Reading an antibody interface on a MarR family regulator

The starting design is an antibody Fv, a paired heavy and light variable domain, set against a MarR family winged helix-turn-helix transcriptional regulator from Rhizobium. All structures and binding effects here come from computation, and none has been checked by experiment. Residues are numbered sequentially along each chain, not by an antibody numbering scheme.

Target: MTELNSPAKHRPDMHQHLLQLMGQWQDAIQAFDEAVANKLGLITAEHRCLKALMDGAKTAGQLAVASGLTPAAATSMIDRLEKRGFLERQRDGTDRRKVLVAMTKPASDTLARFYKPLSTERTAMLARFSPADLSVIEKFVEGALALQQAHVERTENEPLSS

Starting design: VH: QVQLVQSGAEVKKPGSSVKVSCKASGGSDDILHISWVRQAPGQGLEWMGRINIKFGTPNYAQKFQGRVTITADESTSTAYMELSSLRSEDTAVYYCASNPSFSSSPTEGLAIWGQGTMVTVSS VL: DIQMTQSPSSLSASVGDRVTITCRASQGIDDNLAWYQQKPGKAPKLLIYDASTLQTGVPSRFSGSGSGTDFTFTISSLQPEDIATYYCQQNESTRATFGGGTKVEIK

Structure prediction before any mutation:
Amino acid sequence: MTELNSPAKHRPDMHQHLLQLMGQWQDAIQAFDEAVANKLGLITAEHRCLKALMDGAKTAGQLAVASGLTPAAATSMIDRLEKRGFLERQRDGTDRRKVLVAMTKPASDTLARFYKPLSTERTAMLARFSPADLSVIEKFVEGALALQQAHVERTENEPLSS
Amino acid sequence: QVQLVQSGAEVKKPGSSVKVSCKASGGSDDILHISWVRQAPGQGLEWMGRINIKFGTPNYAQKFQGRVTITADESTSTAYMELSSLRSEDTAVYYCASNPSFSSSPTEGLAIWGQGTMVTVSS
Amino acid sequence: DIQMTQSPSSLSASVGDRVTITCRASQGIDDNLAWYQQKPGKAPKLLIYDASTLQTGVPSRFSGSGSGTDFTFTISSLQPEDIATYYCQQNESTRATFGGGTKVEIK
């Protein structure tokens, strides 16, 4: 019982268990995001737009990419969210060619009530790991991110017809 | 006008930790991010990390990962930077910096700066 | 982290001269670059953001240009009060980085 590693029989199962946990983790992240979106009366694209704005103002083009929308559809979505008091366009009197879109403070405060507790607890969870463990976790997350992004790009470039 | 006011100078022994505070005043509700930048005597600027005050998300420079902890208390509009396992090479002026607009992106420049906090690490 | 290579590390010029400082990023950063001026004993001062946009109150003799990986900062006519160290900073990634700095002196 002093060894945490099981005999060889457990090693073949570890990969399948981790893959299963990764899928469950992704599902749990999505379920939380959907719960927030439902609470706010938002469809998926609108919620993704607000999440992208959690880190500050963005152009309509950046929001189109974040929401998975065409530029025209993103403009319509931004107009509707602005009318509902979630967004505002920034025109500060400078002759800017870029129009920035930001969350209103009430919208930002509302999102923070849902997301900040999770962020705080996630940070506390990470603080319990050793520097060596965090290094391994970093390698895993970086690899998983790169893999996922590469397959998004492959899918976008791959024709559907056979 | 938003101002960033930092805690006073500190003298520390090697192996200890230091925690520097940065309080936003004069419209502090307009601050979304606070960044930390240090400068050793005669050296250049070194970005350490940033925190989103509203959502509590920190980001750290790779060099400081595992030694730095950046936190914020939104109710007091104060950010904190704690650097552990101090060495003589950590002797520097530590600045906090931000942009005065709540909606500003972290990719916009650092328009406002604290006065700096001298941290001296000596035996 | 994205590396920023700033050159030259120092320069001397006469009042009225055109001064040019460059920064190169190790990967593309679009226009997400800022320029700062720092005088001895003072906190840095933001001059330019988004590669070319002047911060409010900054004299028009300062300018910036570039996108992608290669960026240029220019003082069109150097003034005595421009003696300082200048820094570029990329802020495209979640982990920002500064260039090594350029000390500008008057002959």
């Amino acid at each position: 019982m002093t060894e945490l590693n099981s005999p060889a029989k457990h090693r073949p199962d570890m990969h399948q268990h981790l893959l299963q946990l990764m899928g469950q983790w992704q599902d749990a992240i999505q379920a939380f995001d959907e719960a927030v979106a439902n609470k706010l009366g938002l469809i998926t694209a609108e919620h993704r737009c607000l999440k992208a704005l959690m880190d500050g103002a963005k152009t309509a083009g950046q929001l189109a990419v974040a929401s998975g929308l065409t530029p025209a559809a993103a403009t319509s979505m931004i107009d509707r969210l602005e009318k509902r008091g979630f967004l505002e366009r920034q025109r500060d009197g400078t002759d800017r060619r870029k129009v920035l879109v930001a969350m209103t403070k009430p919208a930002s405060d509302t999102l923070a009530r849902f997301y900040k507790p999770l962020s705080t607890e996630r940070t506390a969870m990470l603080a319990r790991f050793s520097p060596a463990d965090l290094s391994v976790i970093e390698k895993f997350v970086e690899g998983a991110l790169a893999l996922q992004q590469a397959h998004v790009e492959r899918t976008e470039n791959e024709p559907l017809s056979s | 006008q938003v101002q960033l006011v930092q805690s006073g100078a500190e003298v520390k022994k090697p192996g200890s930790s230091v925690k520097v505070s940065c309080k936003a005043s004069g419209g502090s509700d307009d601050i979304l991010h606070i960044s930390w930048v240090r400068q050793a005597p005669g050296q250049g600027l070194e970005w350490m990390g940033r925190i989103n005050i509203k959502f509590g998300t920190p980001n750290y420079a790779q060099k400081f990962q595992g030694r730095v902890t950046i936190t914020a208390d939104e109710s007091t509009s104060t950010a904190y930077m704690e650097l552990s396992s101090l060495r003589s090479e950590d002797t520097a002026v530590y600045y906090c910096a931000s942009n005065p607009s709540f909606s500003s992106s972290p990719t916009e420049g650092l328009a406002i700066w604290g006065q700096g906090t001298m941290v001296t690490v000596s035996s | 982290d994205i590396q920023m290579t700033q050159s030259p590390s120092s320069l001397s010029a006469s009042v009225g001269d055109r001064v040019t400082i460059t920064c190169r990023a190790s990967q593309g950063i679009d226009d997400n670059l800022a320029w700062y001026q720092q005088k001895p004993g003072k906190a840095p001062k933001l001059l330019i953001y988004d590669a070319s946009t002047l911060q409010t109150g900054v004299p028009s003799r300062f300018s910036g240009s570039g996108s992608g990986t290669d960026f240029t900062f220019t003082i069109s006519s150097l003034q005595p009060e421009d003696i300082a160290t200048y820094y570029c900073q990329q802020n495209e990634s979640t982990r920002a980085t500064f260039g090594g700095g350029t000390k500008v002196e008057i002959k």

The heavy chain makes most of the contacts. In CDR-H2, heavy Phe55 lies against target Met54, Met103, Leu111 and Ala112, while heavy Lys54 forms a salt bridge with target Asp109. Heavy His33 and Pro106 meet target Asp55, which sits in a loop. Light Asp31 pairs with target Lys98.

What happens when heavy proline 106 is changed to isoleucine?

Prediction: The mutation is expected to be harmless, with no clear benefit, so the starting design stays. The CDR-H3 proline rests against target Asp55, whereas isoleucine only grazes it. Light Asp50 gains a salt bridge with target Lys98, which may offset the looser fit.

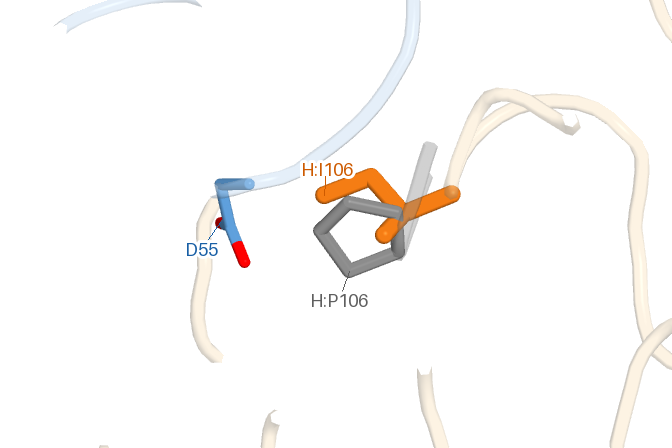
Heavy proline 106 to isoleucine beside target Asp55, with the old side chain gray, the new one orange and target residues blue. Dashes in these pictures mark polar contacts in a single prediction; the text follows the consensus of the predictions, so the two can differ.

How does heavy phenylalanine 55 to threonine fare?

Prediction: The calculation strongly disfavors it. Phenylalanine covers a largely hydrophobic patch and hydrogen-bonds through its backbone to target Ser119. With threonine, the antibody cannot be placed reliably, probably because so short a side chain leaves the patch unfilled.

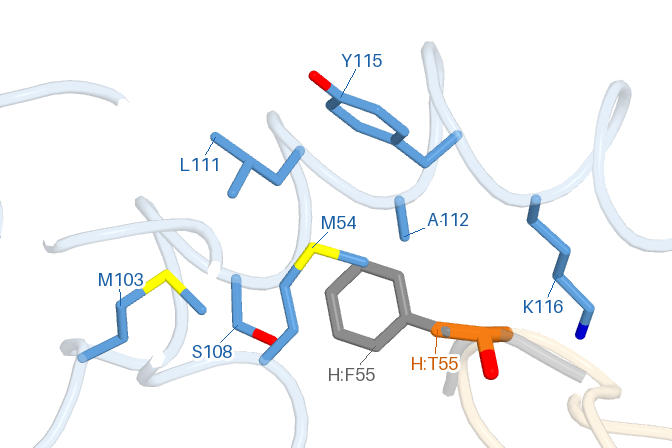
Heavy phenylalanine 55 to threonine, overlaid on the earlier pose, with target Met54, Met103, Leu111 and Ala112.

What about heavy leucine 32 to aspartate, in CDR-H1?

Prediction: This is predicted to be very harmful. Leucine only brushes target Met54, Asp55 and Gly56, yet the candidate has no dependable binding arrangement. Those faint contacts hardly explain the loss, though leucine's nonpolar bulk may support the surrounding loops.

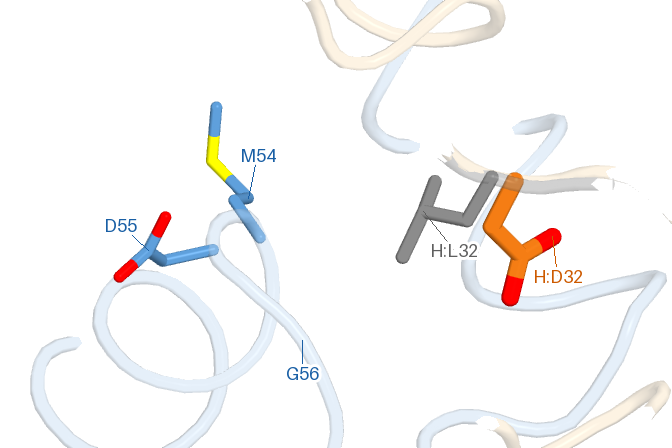
Heavy leucine 32 to aspartate near target Met54, Asp55 and Gly56.

What follows from heavy phenylalanine 102 to leucine?

Prediction: The calculation is indifferent, and the mutation is not kept. The CDR-H3 ring lies against target Ser108, while leucine leans on target Lys105 instead. Heavy Lys54 takes up the contact with that serine, so the packing seems merely redistributed.

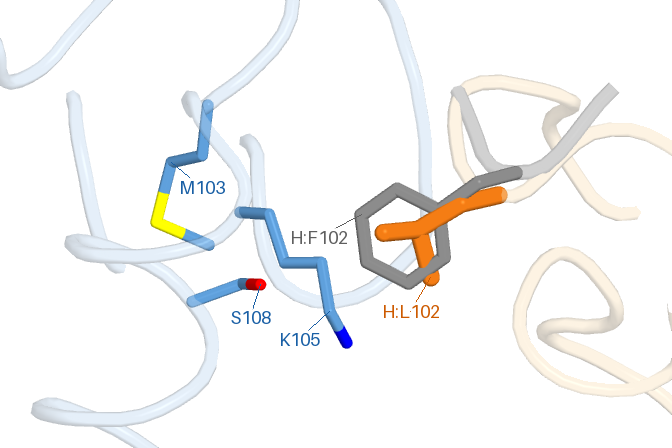
Heavy phenylalanine 102 to leucine with target Met103, Lys105 and Ser108.

How does the design respond to heavy asparagine 52 to histidine?

Prediction: The candidate is heavily disfavored. This CDR-H2 asparagine hydrogen-bonds to the backbone of target Met54, and with histidine the complex becomes uncertain. A bulkier ring may be unable to offer that bond at the same distance and angle.

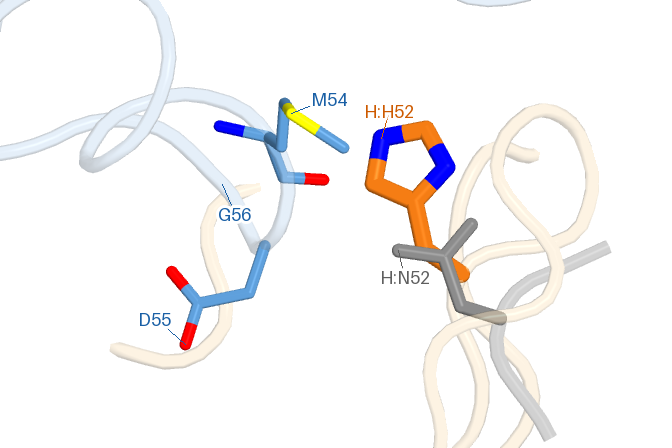
Heavy asparagine 52 to histidine beside target Met54, Asp55 and Gly56.

What does heavy glutamate 108 to tyrosine do?

Prediction: It comes out neutral and is set aside. The CDR-H3 glutamate scarcely reaches target Leu100, whereas tyrosine settles against it and the antibody moves. Heavy Asp30 now meets target Lys105 and hydrogen-bonds to target Ser108, but also nears the like charge of target Asp109. Heavy Ile53 loses its backbone hydrogen bond to target Lys116, heavy Phe102 leaves target Ser108, and light Asp31 parts from target Lys98. Gains and losses appear to cancel.

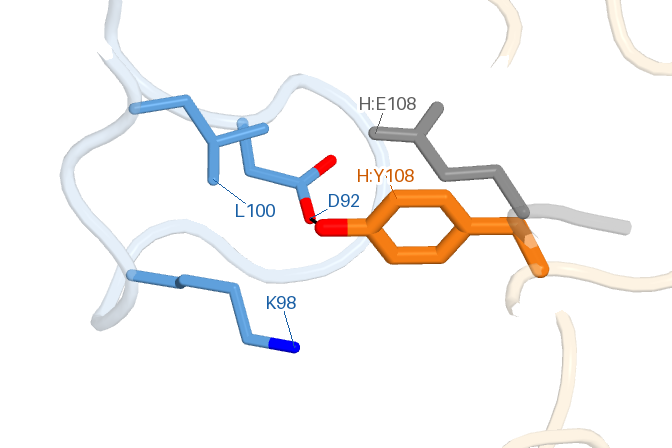
Heavy glutamate 108 to tyrosine with target Asp92, Lys98 and Leu100.

What if heavy phenylalanine 102 goes to valine?

Prediction: The mutation is predicted to be harmless but no improvement. Valine gives up the contact with target Ser108 and finds no lasting replacement. Heavy Lys54 again moves against that serine.

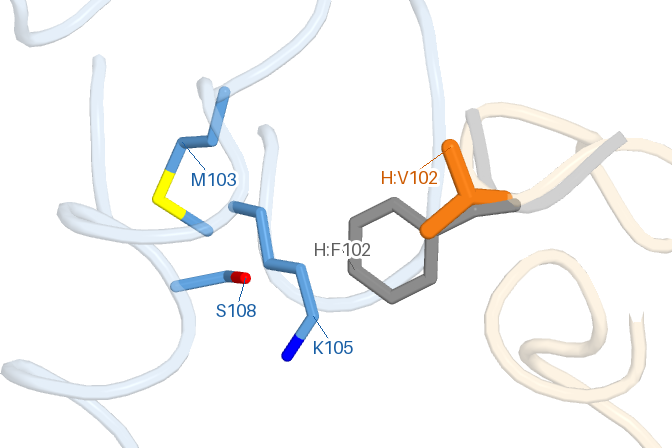
Heavy phenylalanine 102 to valine with target Met103, Lys105 and Ser108.

How does heavy phenylalanine 55 to valine compare?

Prediction: It is predicted to be severely harmful. The fit against target Met54, Met103, Leu111 and Ala112 gives way to an unreliable model. Valine is nonpolar yet fares like threonine, suggesting that hydrophobicity without the ring's size and shape is insufficient.

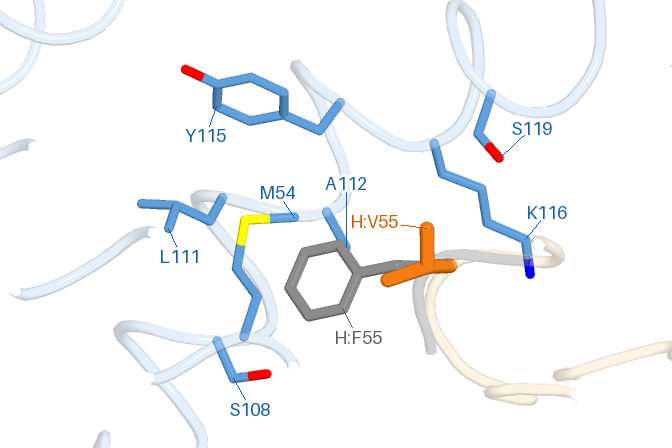
Heavy phenylalanine 55 to valine, overlaid on the earlier pose, with target Met54, Leu111, Ala112 and Tyr115.

And heavy phenylalanine 102 to proline?

Prediction: The calculation registers little change, and the starting design remains. Proline leaves target Ser108 and keeps no regular contact with the target. With leucine, valine and proline all tolerated, the ring here seems to contribute little.

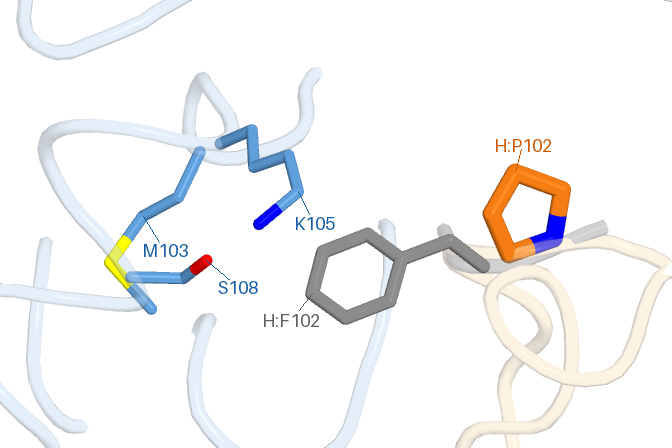
Heavy phenylalanine 102 to proline with target Met103, Lys105 and Ser108.

What comes of heavy leucine 32 to serine?

Prediction: Serine is strongly disfavored. Where leucine skims target Met54, Asp55 and Gly56, this candidate yields no trustworthy placement. Serine is uncharged, so charge repulsion cannot be the shared explanation with aspartate; lost nonpolar bulk fits both.

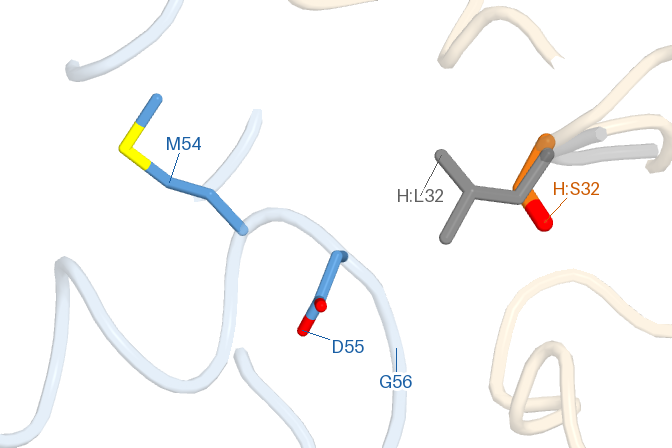
Heavy leucine 32 to serine near target Met54, Asp55 and Gly56.

What is the effect of heavy proline 106 to tyrosine?

Prediction: The calculation favors it, and this becomes the best design so far. Tyrosine keeps proline's contact with target Asp55. Around it, heavy Leu32 closes against that aspartate, heavy Asn52 hydrogen-bonds to it, and heavy Ser105 meets target Gly56. The broad ring may seat this target loop more snugly than proline or isoleucine can.

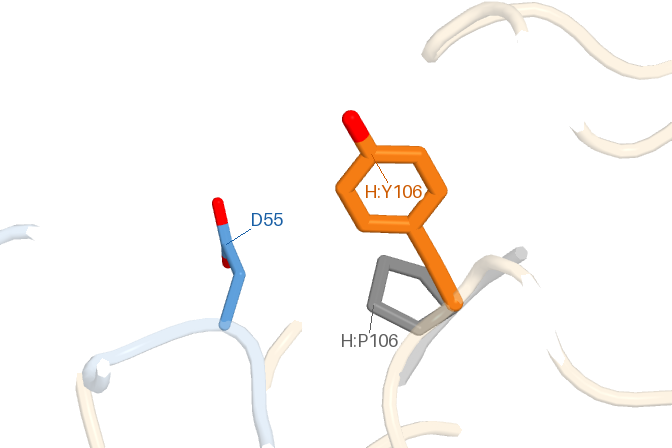
Heavy proline 106 to tyrosine beside target Asp55.

With heavy Tyr106 carried forward, what does heavy leucine 32 to glycine do?

Prediction: It is predicted to be harmful. Leucine now rests on target Asp55, and glycine has no side chain to do so. Heavy His33 and Asn52 lose hydrogen bonds to that residue, and light Asp50 loses a salt bridge with target Arg96. This again suggests that leucine supports its neighbors.

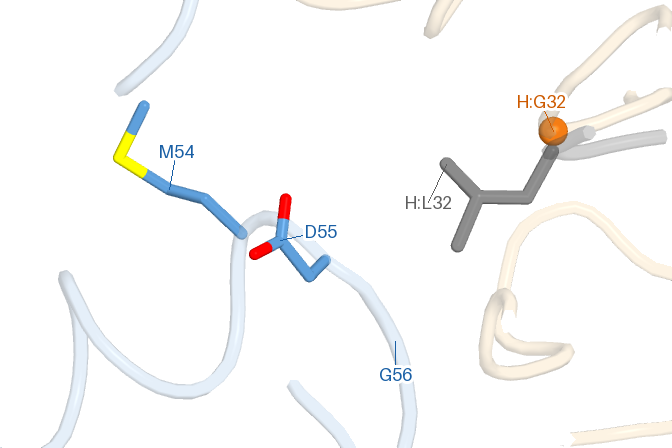
Heavy leucine 32 to glycine near target Met54, Asp55 and Gly56.

How does heavy serine 103 to tyrosine turn out?

Prediction: It is level with the best design so far in the calculation and is not adopted. Both residues make a backbone-to-backbone hydrogen bond from CDR-H3 to target Ala57. Tyrosine trades serine's hydrogen bond to target Gln90 for one to target Glu88, and lies against both and target Ala102. Light Asp50 loses its pairing with target Arg96, and the extra surface brings no net gain.

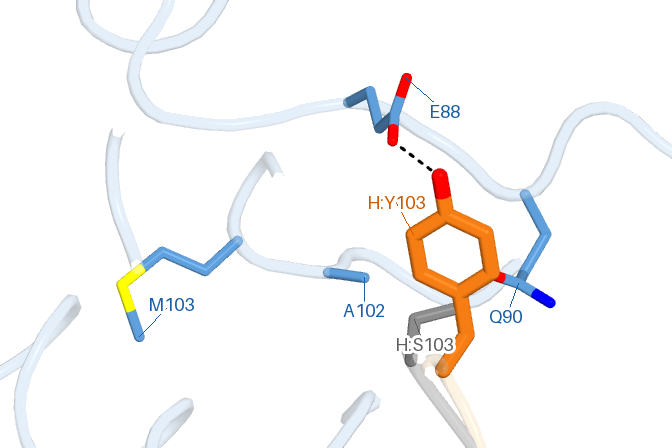
Heavy serine 103 to tyrosine with target Glu88, Gln90, Ala102 and Met103.

What about heavy asparagine 52 to glutamate?

Prediction: The mutation is expected to be very harmful. Asparagine now hydrogen-bonds to both the target Met54 backbone and target Asp55, while glutamate leaves the binding mode unresolved. It is longer, cannot donate hydrogen bonds when charged, and would probably repel the aspartate.

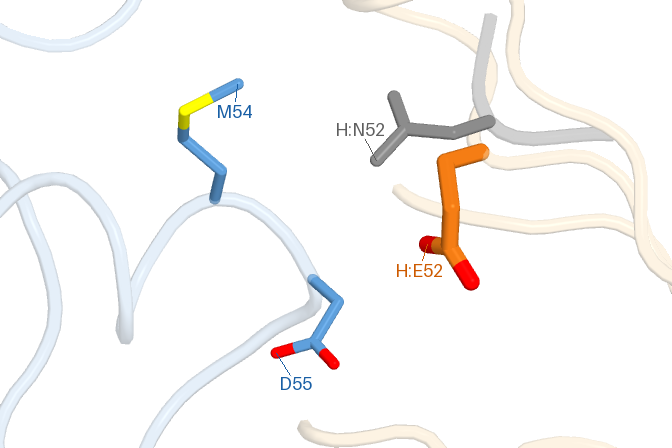
Heavy asparagine 52 to glutamate beside target Met54 and Asp55.

What does heavy asparagine 52 to histidine do alongside heavy Tyr106?

Prediction: Once more it is sharply disfavored. No credible complex replaces the one held by asparagine's bonds to target Met54 and Asp55. Taken with glutamate, this suggests a site that needs a compact hydrogen-bond donor.

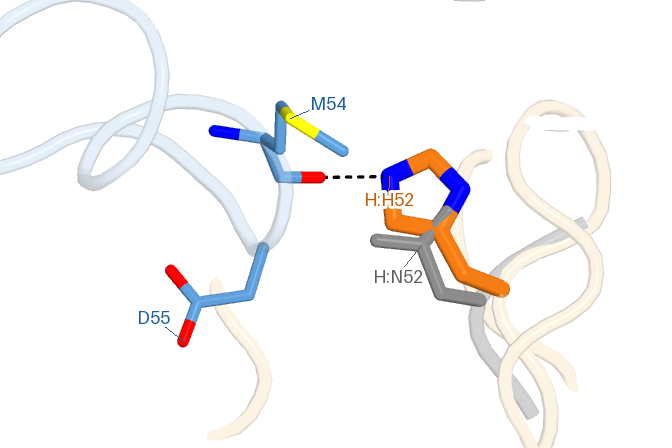
Heavy asparagine 52 to histidine beside target Met54 and Asp55.

What happens with heavy glycine 56 to aspartate?

Prediction: This is predicted to be helpful and is kept in the best design so far. The CDR-H2 glycine offers a backbone hydrogen bond to target Ser119. Aspartate instead lies against target Lys116 and hydrogen-bonds to target Thr120. A short acidic side chain plausibly suits this polar helix face, enough to outweigh losing the salt bridge between light Asp50 and target Arg96.

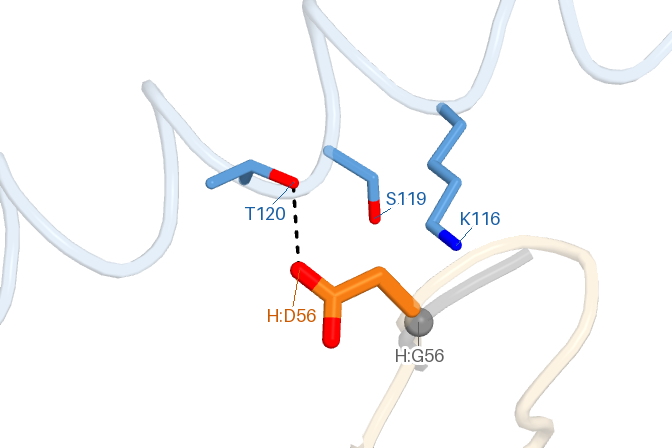
Heavy glycine 56 to aspartate with target Lys116, Ser119 and Thr120.

How does heavy serine 104 to leucine fare?

Prediction: The calculation disfavors it, so serine stays. Either residue makes only glancing contact with target Asp55 and Gly56. Heavy Phe102 slides from target Thr104 and Lys105 to target Ser108, hinting at a rearranged CDR-H3, but the contacts do not clearly explain the decline.

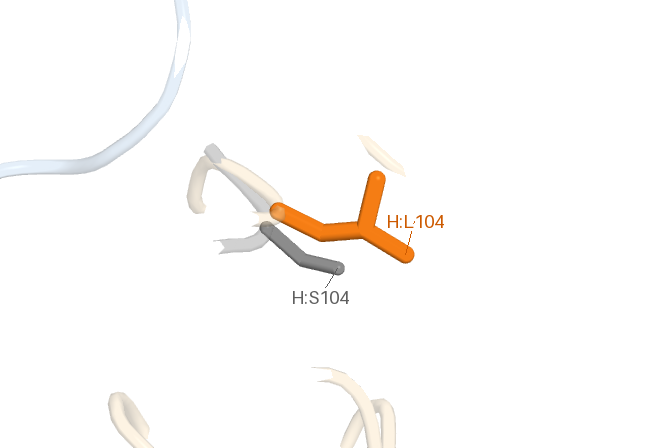
Heavy serine 104 to leucine, with no target residue near enough to be shown.

The best design overall carries heavy proline 106 to tyrosine and heavy glycine 56 to aspartate. It is strongly favored over the start by the calculation, and its interface is modeled with confidence.

Final design: VH: QVQLVQSGAEVKKPGSSVKVSCKASGGSDDILHISWVRQAPGQGLEWMGRINIKFDTPNYAQKFQGRVTITADESTSTAYMELSSLRSEDTAVYYCASNPSFSSSYTEGLAIWGQGTMVTVSS VL: DIQMTQSPSSLSASVGDRVTITCRASQGIDDNLAWYQQKPGKAPKLLIYDASTLQTGVPSRFSGSGSGTDFTFTISSLQPEDIATYYCQQNESTRATFGGGTKVEIK

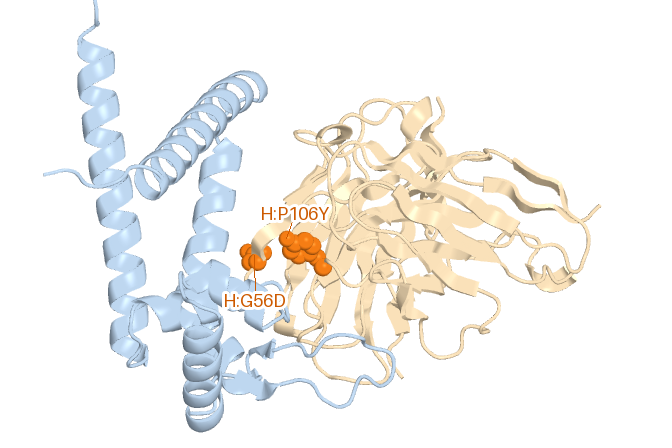
The whole final complex, with the target pale blue, the antibody pale orange and the mutated side chains as orange spheres.

For this target, the predictions favor a large aromatic side chain at heavy 55, against target Met54, Leu111, Ala112 and Tyr115. Around target Asp55, they favor a compact amide at heavy 52, leucine's nonpolar bulk at heavy 32 and tyrosine at heavy 106. Aspartate at heavy 56 adds a polar contact with the helix bearing target Lys116 and Thr120.

Heavy 102 tolerates varied side chains, and tyrosine at heavy 103 or 108 adds contact without predicted benefit. The changes to avoid, by these predictions, are small side chains at heavy 55, small or polar ones at heavy 32, larger or acidic ones at heavy 52, and leucine in place of serine at heavy 104.